The target is immunity protein 26 of a polymorphic toxin system from Bacteroidales, or possibly one domain of it: MAKRIITRIGDVFEVQLDNCKKYIQYIANDMTQLNSNVIRAFVEEYPLGYSPILENITAGKVDFYAHTVLRWGIQSGLWYKVGRISFEEDVNVLFRTYDEDGYVPVSKRWLVWKINQPMKFVGELRGENRDAEIGLVINPDEIFERIKSGVYKTRFPCF

The starting binder is a nanobody of 119 residues: QVQLQESGGGLVQPGGSLRLSCAASGFPLIKYINYWVRQAPEKGLEWVSTISGKRNQKYYKDSVKGRFTVSRDNAKNTLYLQMNSLKPEDAAQYYCATLDVSEDQTEYRGQGTQVTVSS

A model of the two together, with the target as the first chain:
Amino acid sequence: MAKRIITRIGDVFEVQLDNCKKYIQYIANDMTQLNSNVIRAFVEEYPLGYSPILENITAGKVDFYAHTVLRWGIQSGLWYKVGRISFEEDVNVLFRTYDEDGYVPVSKRWLVWKINQPMKFVGELRGENRDAEIGLVINPDEIFERIKSGVYKTRFPCF
Amino acid sequence: QVQLQESGGGLVQPGGSLRLSCAASGFPLIKYINYWVRQAPEKGLEWVSTISGKRNQKYYKDSVKGRFTVSRDNAKNTLYLQMNSLKPEDAAQYYCATLDVSEDQTEYRGQGTQVTVSS
């Protein structure tokens, strides 16, 4: 049985925290690597009564990028669509994953990639590669937690 | 025509094991996000495990880490869930699902297979 939830690149979602609101935007699908949505999350906090002005929100500073599945966050009530602003920009964000047989606490075997580009094995992370975001499909509850507390709960190897 | 068919459910004692299978037809699993969800009576759908990407990146709900293993056989176009050390709280109807995030986030889900854990 097929179910549809309609989302489009550029959609902006509100995340309600205990004492403020924060926003994320759907910016791409990464179909060559993880087959997932890519989002950007904004730094700015807003009062709970704030009526979203999307131009102001999307002009703000980006806190992080992530791979996730927006549908699951909508279904779980973690965020909801408040509007859409077209997104046609190229972003220079890097993502990283590791080439190990299962979880390790530290890895020196990294791959990096940009959205919809091939993965490149780089071994140890050096230079700008050390700024790469975690290259997993992150569950919406972990996206919510990072927005709230600044960190993911899920373990990912250190470099 | 897109179809997902689960099998492998059944009755086991606590501590037992089951292996669920999900045969997909009409599309290649590798091009989508593939996952297992479960539903117990009077509870909502609960995400259990995901496998994604060509490198088979795997993700698990915390309560099943170390006990459950998701895998995918691309040649057979089949998704698996190996469930070890089963607990009564794992009893549920288990569904395999696939999601095409590029097609307005269309989800395809099978009819499910029942897992019952009782002494």
């Amino acid at each position: 049985m097929a179910k549809r939830i309609i989302t489009r690149i550029g959609d902006v979602f509100e995340v309600q925290l205990d004492n403020c609101k924060k926003y994320i935007q759907y910016i791409a699908n990464d179909m060559t690597q993880l087959n997932s949505n890519v989002i950007r999350a904004f730094v700015e906090e807003y009062p709970l009564g704030y009526s979203p002005i999307l131009e102001n929100i999307t002009a703000g500073k980006v806190d992080f990028y992530a791979h996730t599945v927006l549908r699951w966050g909508i279904q779980s009530g973690l965020w909801y669509k408040v509007g859409r602003i077209s997104f046609e920009e190229d972003v220079n964000v890097l993502f990283r994953t590791y080439d190990e047989d299962g979880y390790v606490p530290v890895s020196k075997r990294w791959l990096v990639w940009k959205i919809n580009q091939p993965m490149k094995f780089v071994g140890e992370l050096r230079g700008e590669n050390r700024d790469a975001e975690i290259g997993l499909v992150i569950n919406p509850d972990e996206i919510f937690e990072r927005i709230k507390s600044g960190v993911y709960k899920t373990r990912f190897p250190c470099f | 025509q897109v179809q997902l068919q689960e099998s492998g459910g059944g009755l086991v004692q606590p501590g037992g094991s089951l292996r669920l299978s999900c045969a997909a037809s009409g599309f290649p699993l590798i091009k989508y996000i593939n996952y297992w969800v479960r539903q117990a009576p009077e509870k909502g759908l609960e995400w259990v495990s995901t496998i994604s990407g060509k490198r088979n990146q795997k993700y698990y709900k915390d309560s099943v880490k170390g006990r459950f293993t998701v895998s995918r056989d691309n040649a057979k176009n089949t998704l698996y869930l190996q469930m070890n050390s089963l607990k009564p709280e794992d009893a549920a109807q288990y569904y395999c699902a696939t999601l095409d995030v590029s097609e307005d986030q269309t989800e395809y889900r099978g009819q499910g297979t029942q897992v019952t854990v009782s002494s």

Numbering runs sequentially along each chain and follows no antibody scheme. At the outset, the binder's CDR1 lies against target N35, S36 and W72. CDR2 covers a largely loop-built surface including target L34, L136 and T154, and CDR3 reaches target R4, T7, M31 and R71. All structures and binding effects here are predictions from modelled interfaces, not measurements. Each trial alters the working design, the best binder so far, and is compared with it.

Trial 1 is I33T/Y35F/S52G, and the predicted consequence is greatly weakened binding. T33 gives up the packing of I33 against target N35, S36 and W72, and instead hydrogen-bonds to the target's L34 backbone, a bond that position 52 loses as glycine. F35 still meets target W72. The whole pose shifts, and no single substitution can be blamed.

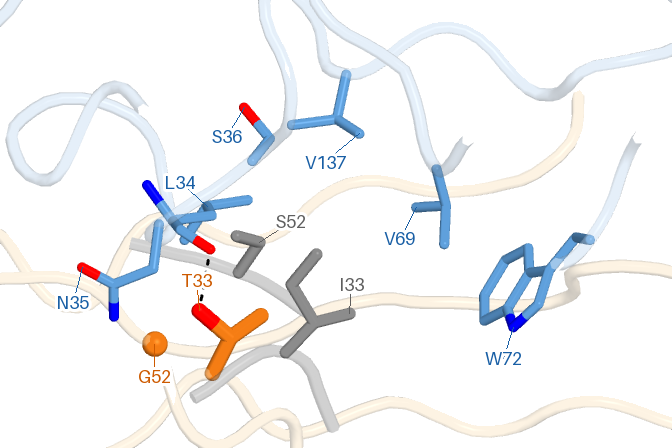
I33T and S52G near target L34, N35 and W72, with old side chains gray, new ones orange and target residues blue. The close-ups each come from a single predicted structure, whose polar contacts are dashed; the description keeps to bonds found in a majority of the models.

Trial 2 is K31Y, by the model's reckoning a weaker binder than the working design. Lysine and tyrosine both only graze target M31 and N35. The neighbouring binder residue I30 loses its backbone hydrogen bond to target N35, so the ring may disturb how the loop sits.

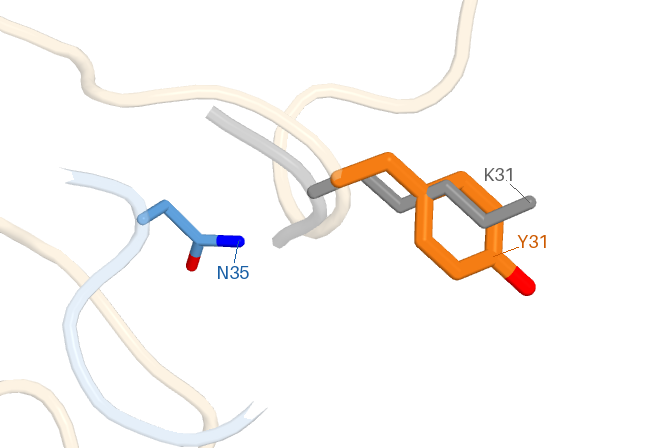
K31Y beside target N35.

Trial 3 is T106V, which I read as essentially a non-event for predicted binding. T106 has no steady partner, and valine merely brushes target R4. A few contacts change elsewhere, but the starting sequence remains the working design.

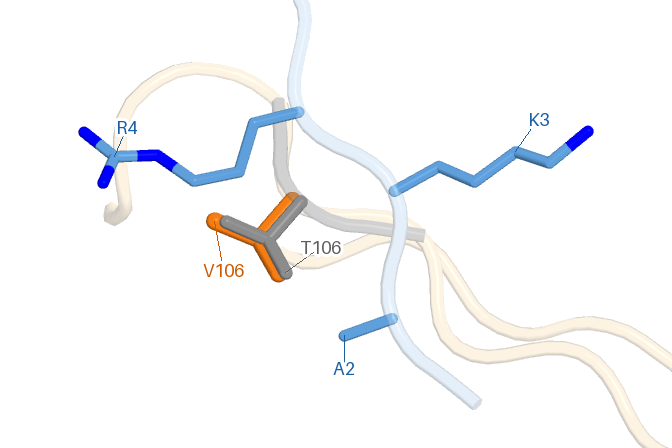
T106V near target A2, K3 and R4.

Trial 4, Y35K/R55S, results in much weaker predicted binding. Beforehand, Y35 rests on target W72, while R55 forms a salt bridge with target D99 and lies against target L111 and M119. Losing either side chain could matter, but the model cannot place the variant reliably, so its contacts are unknown.

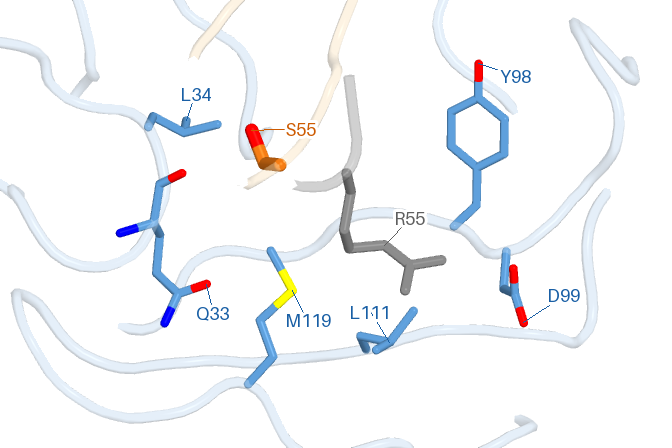
R55S laid onto the earlier pose, near target D99, L111 and M119.

Trial 5 is Q57L/Y59H, which the model rates a stronger binder. L57 replaces a hydrogen bond to target T97 with packing and also meets target L34 and M119, greasy neighbours that should suit leucine. H59 keeps tyrosine's hydrogen bond to target E142, loses the one to target T154, and settles against target L136. Either change may supply the gain, and both enter the working design.

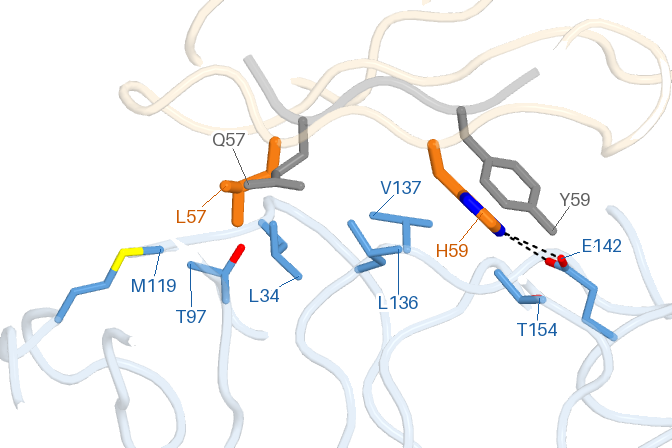
Q57L and Y59H among target L34, T97, M119, L136 and E142.

Trial 6 is I33T/Y108M, and as I see it the prediction is a large loss for binding. Threonine bonds to the target's L34 backbone but surrenders isoleucine's packing with target N35, S36 and V137. Position 108 stays off the target before and after, which makes I33T the likelier cause.

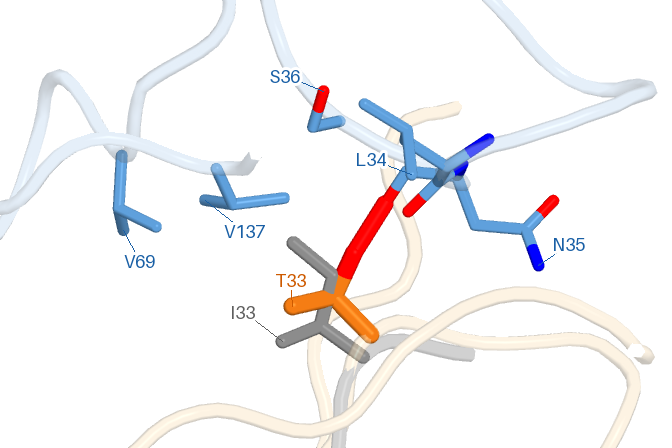
I33T near target L34, N35, S36 and V137.

Trial 7 is H59R/E107W, with sharply weakened binding as the computed consequence. It replaces two polar partners at once: H59 bonds to target E142, and E107 forms a salt bridge with target R71. No trustworthy pose emerges, so we cannot say what the larger replacements do.

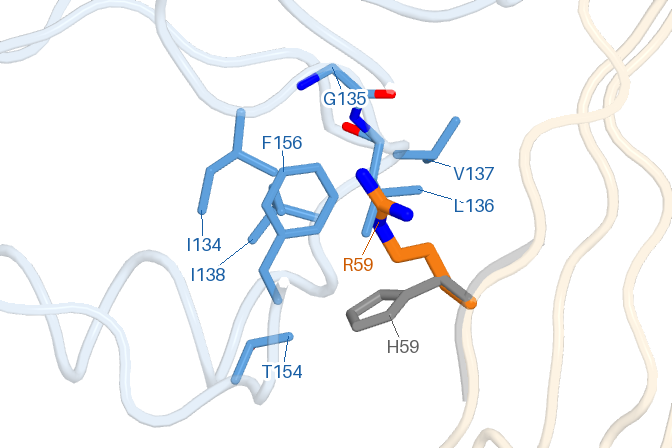
H59R laid onto the earlier pose, near target L136, T154 and F156.

Trial 8, K58I/Q105A, gives a weaker binder in the model's estimate. Position 58 only skims target L136 in either form. Alanine keeps the backbone bond to target R71 but loses glutamine's hydrogen bond to target T7 and its packing with target I5, T7 and R71. The shortened side chain probably explains the loss.

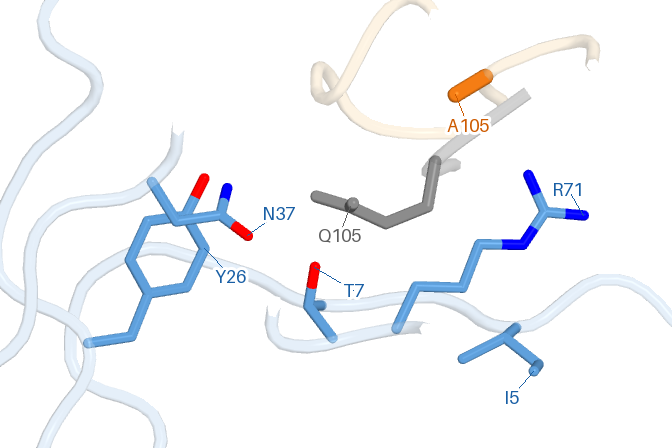
Q105A near target I5, T7 and R71.

Trial 9 is Y32L/Y35M/T106V, which I count as a gain for predicted binding. M35 stays against target W72 without tyrosine's hydrogen bond, and binder E107 now bonds to that tryptophan. Position 32 loses a backbone bond to target N35, and V106 hardly reaches the target. Since T106V alone changed little earlier, the gain plausibly comes from CDR1. All three substitutions are carried forward.

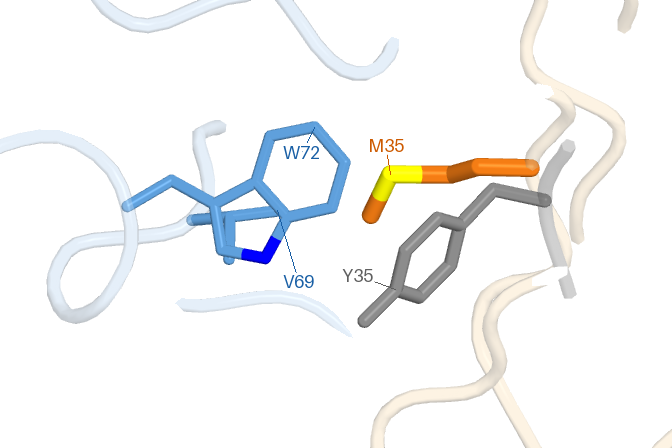
Y35M beside target V69 and W72.

Trial 10, K31T/H59W/V101Q, is expected to weaken binding greatly. K31 is peripheral, but H59 fits among target L136, E142 and F156, and V101 sits against target M31, S36 and N37. Extra bulk at 59 or polarity at 101 could be responsible, though the variant's pose is too uncertain to tell.

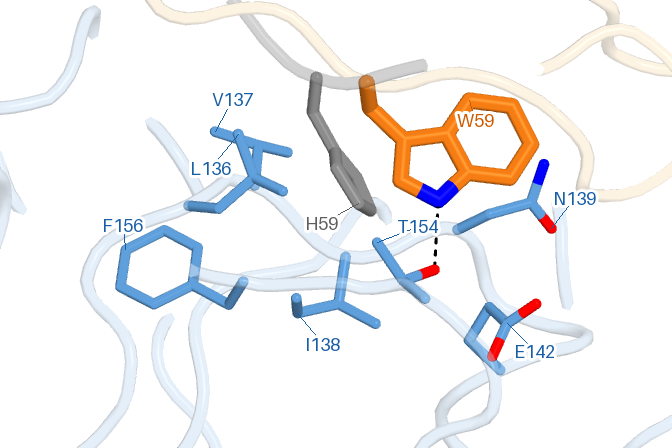
H59W near target L136, E142 and F156.

Trial 11 is I33T/K58W/E107W, by the model's reckoning a far weaker binder. Neither tryptophan finds a lasting contact, and the links from E107 to target R71 and W72 disappear. T33 again exchanges packing for hydrogen bonding to the target backbone. Each design carrying I33T has fared badly, although always with other substitutions present.

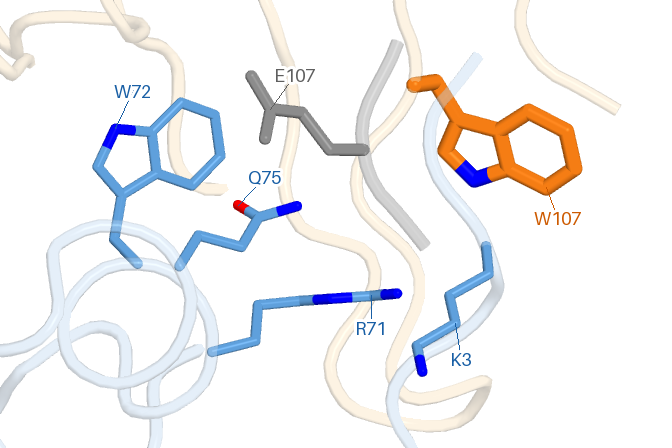
E107W near target R71, W72 and Q75.

Trial 12 is S52F, and I read the prediction as a heavy loss for binding. Serine's hydroxyl bonds to the target's L34 backbone. Phenylalanine touches target L34 and V137 but cannot make that bond, and binder W47 and T50 lose packing. The ring seems to crowd a place suited to a small polar residue.

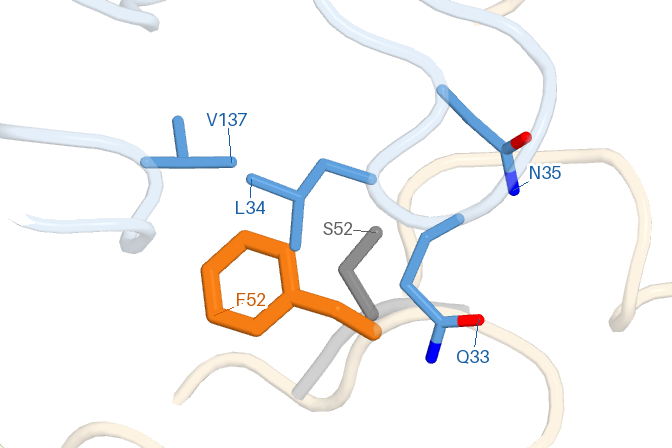
S52F beside target L34 and V137.

Trial 13 is M35R, and the predicted consequence is strengthened binding. Both side chains lie against target W72, but arginine's flat, positively charged tip can interact favourably with an aromatic ring, a possible reason for the gain. Nearby, binder I33 moves from target N35 and S36 onto target V69 and W72, and binder L32 gains a backbone bond to target N35. R35 joins the working design.

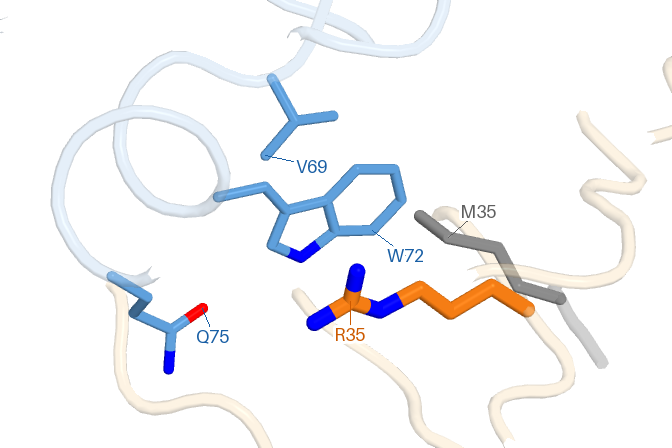
M35R near target V69, W72 and Q75.

Trial 14, K31S/H59Y, is modelled as a much weaker binder. Position 31 remains marginal. Tyrosine spreads across target L136, V137 and I138 but lacks histidine's hydrogen bond to target E142. Y59 made that bond in the starting design, so what a residue does appears to depend on its surroundings. A contribution from K31S cannot be excluded.

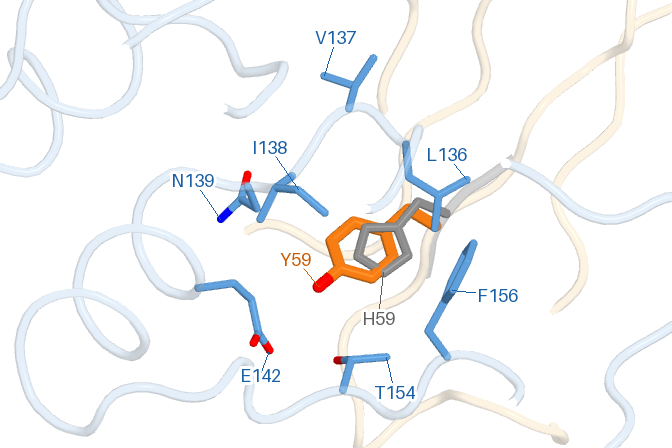
H59Y among target L136, V137, I138, E142 and T154.

Trial 15 is I33F, which amounts to a large loss for predicted binding. Both residues contact target V69, W72 and V137, so their partners do not explain the result. Binder T50 loses its contact with target V137, suggesting that the ring is the wrong shape for this space.

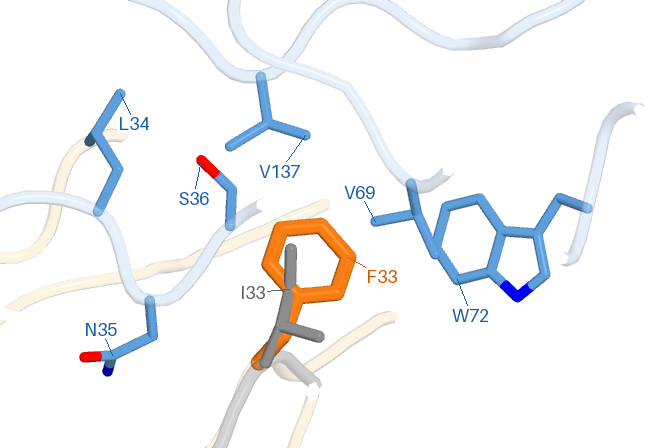
I33F against target V69, W72 and V137.

Trial 16, R35S, weakens computed binding. Serine scarcely reaches target W72, and the changes that accompanied arginine partly reverse: binder I33 leaves that tryptophan, and binder L32 loses its bond to target N35. This supports the idea that position 35 needs reach.

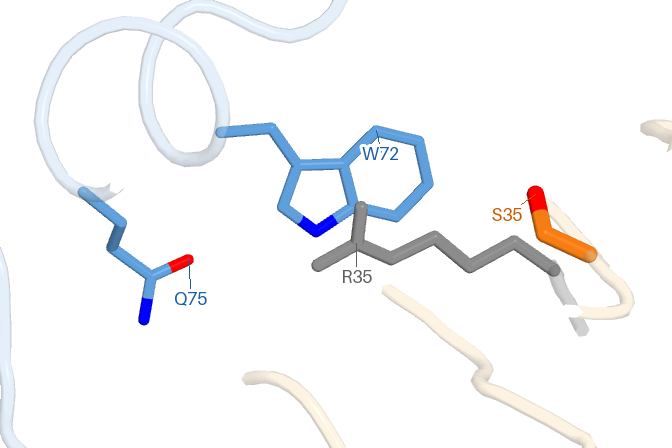
R35S near target W72 and Q75.

Trial 17 is V101I, in the model's view about as good a binder as the working design. Isoleucine keeps contact with target M31 and S36 while trading target V69 for N35 and N37. The extra carbon seems tolerated without benefit, and valine stays.

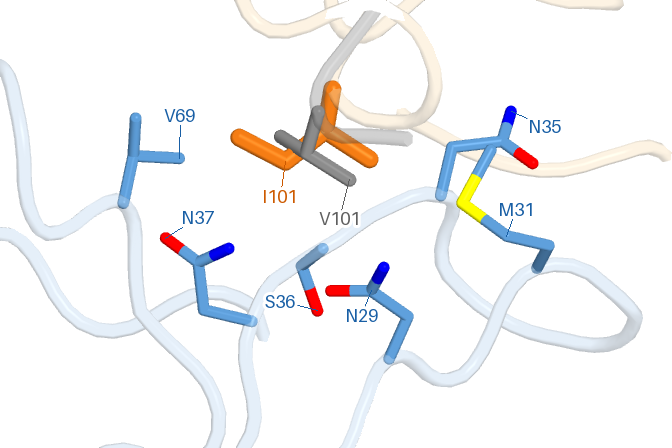
V101I among target M31, N35, S36 and N37.

Trial 18 is R35Y/L57F, and as I see it the prediction is a major loss for binding. Y35 adds a hydrogen bond to target W72, and F57 extends to target Q33, W113 and M119. Yet binder I33, W47 and T50 lose their contacts with target V69, E142 and V137, respectively. One or both rings may gain local contacts at the expense of the wider fit.

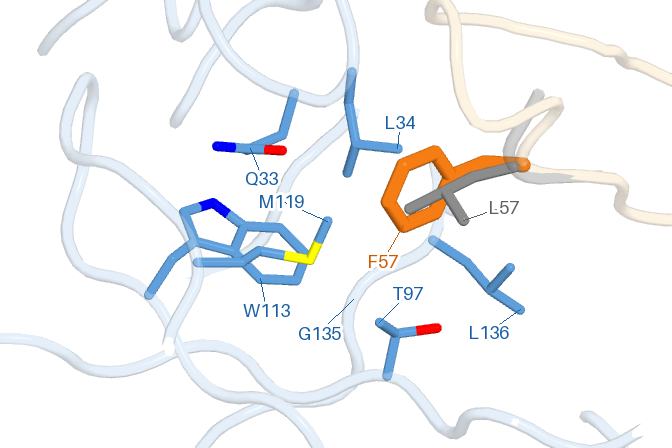
L57F among target Q33, L34, T97, W113 and M119.

The best design overall is that of trial 13. It carries Y32L/Y35R/Q57L/Y59H/T106V relative to the start and is predicted to bind far better: QVQLQESGGGLVQPGGSLRLSCAASGFPLIKLINRWVRQAPEKGLEWVSTISGKRNLKHYKDSVKGRFTVSRDNAKNTLYLQMNSLKPEDAAQYYCATLDVSEDQVEYRGQGTQVTVSS

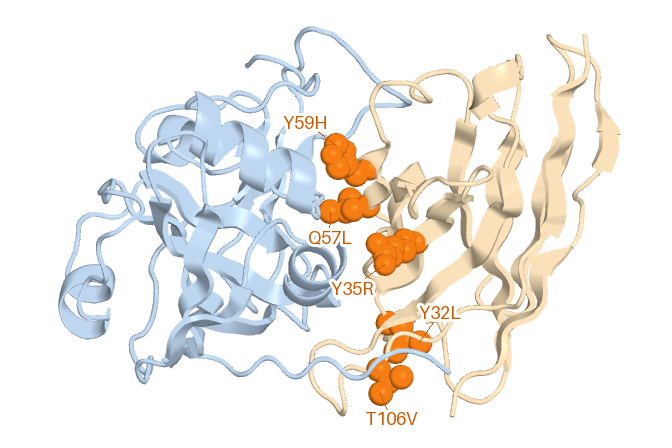
The final complex, with the target pale blue, the binder pale orange and side chains that differ from the start as orange spheres.

Against this target, the predictions favor a CDR1 that fits around target W72, with arginine at binder position 35 and the branched, nonpolar isoleucine at 33. In CDR2 they favor a small hydrogen-bonding serine at 52 for the target's L34 backbone. They also favor the pair of leucine at 57, beside target L34 and T97, and histidine at 59, bonded to target E142.

In CDR3, the favored designs keep valine or isoleucine at 101 against target M31, glutamine at 105 reaching target T7, and glutamate at 107 opposite target R71, although the evidence for the last two comes from combined substitutions. Position 106 accepts threonine or valine.

The predictions argue against aromatic rings at binder positions 31, 33 and 52, against a short side chain at 35 and, less directly, against threonine at 33. Added bulk often touches more of this target while lowering predicted binding, so judge each substitution also by what its neighbours lose.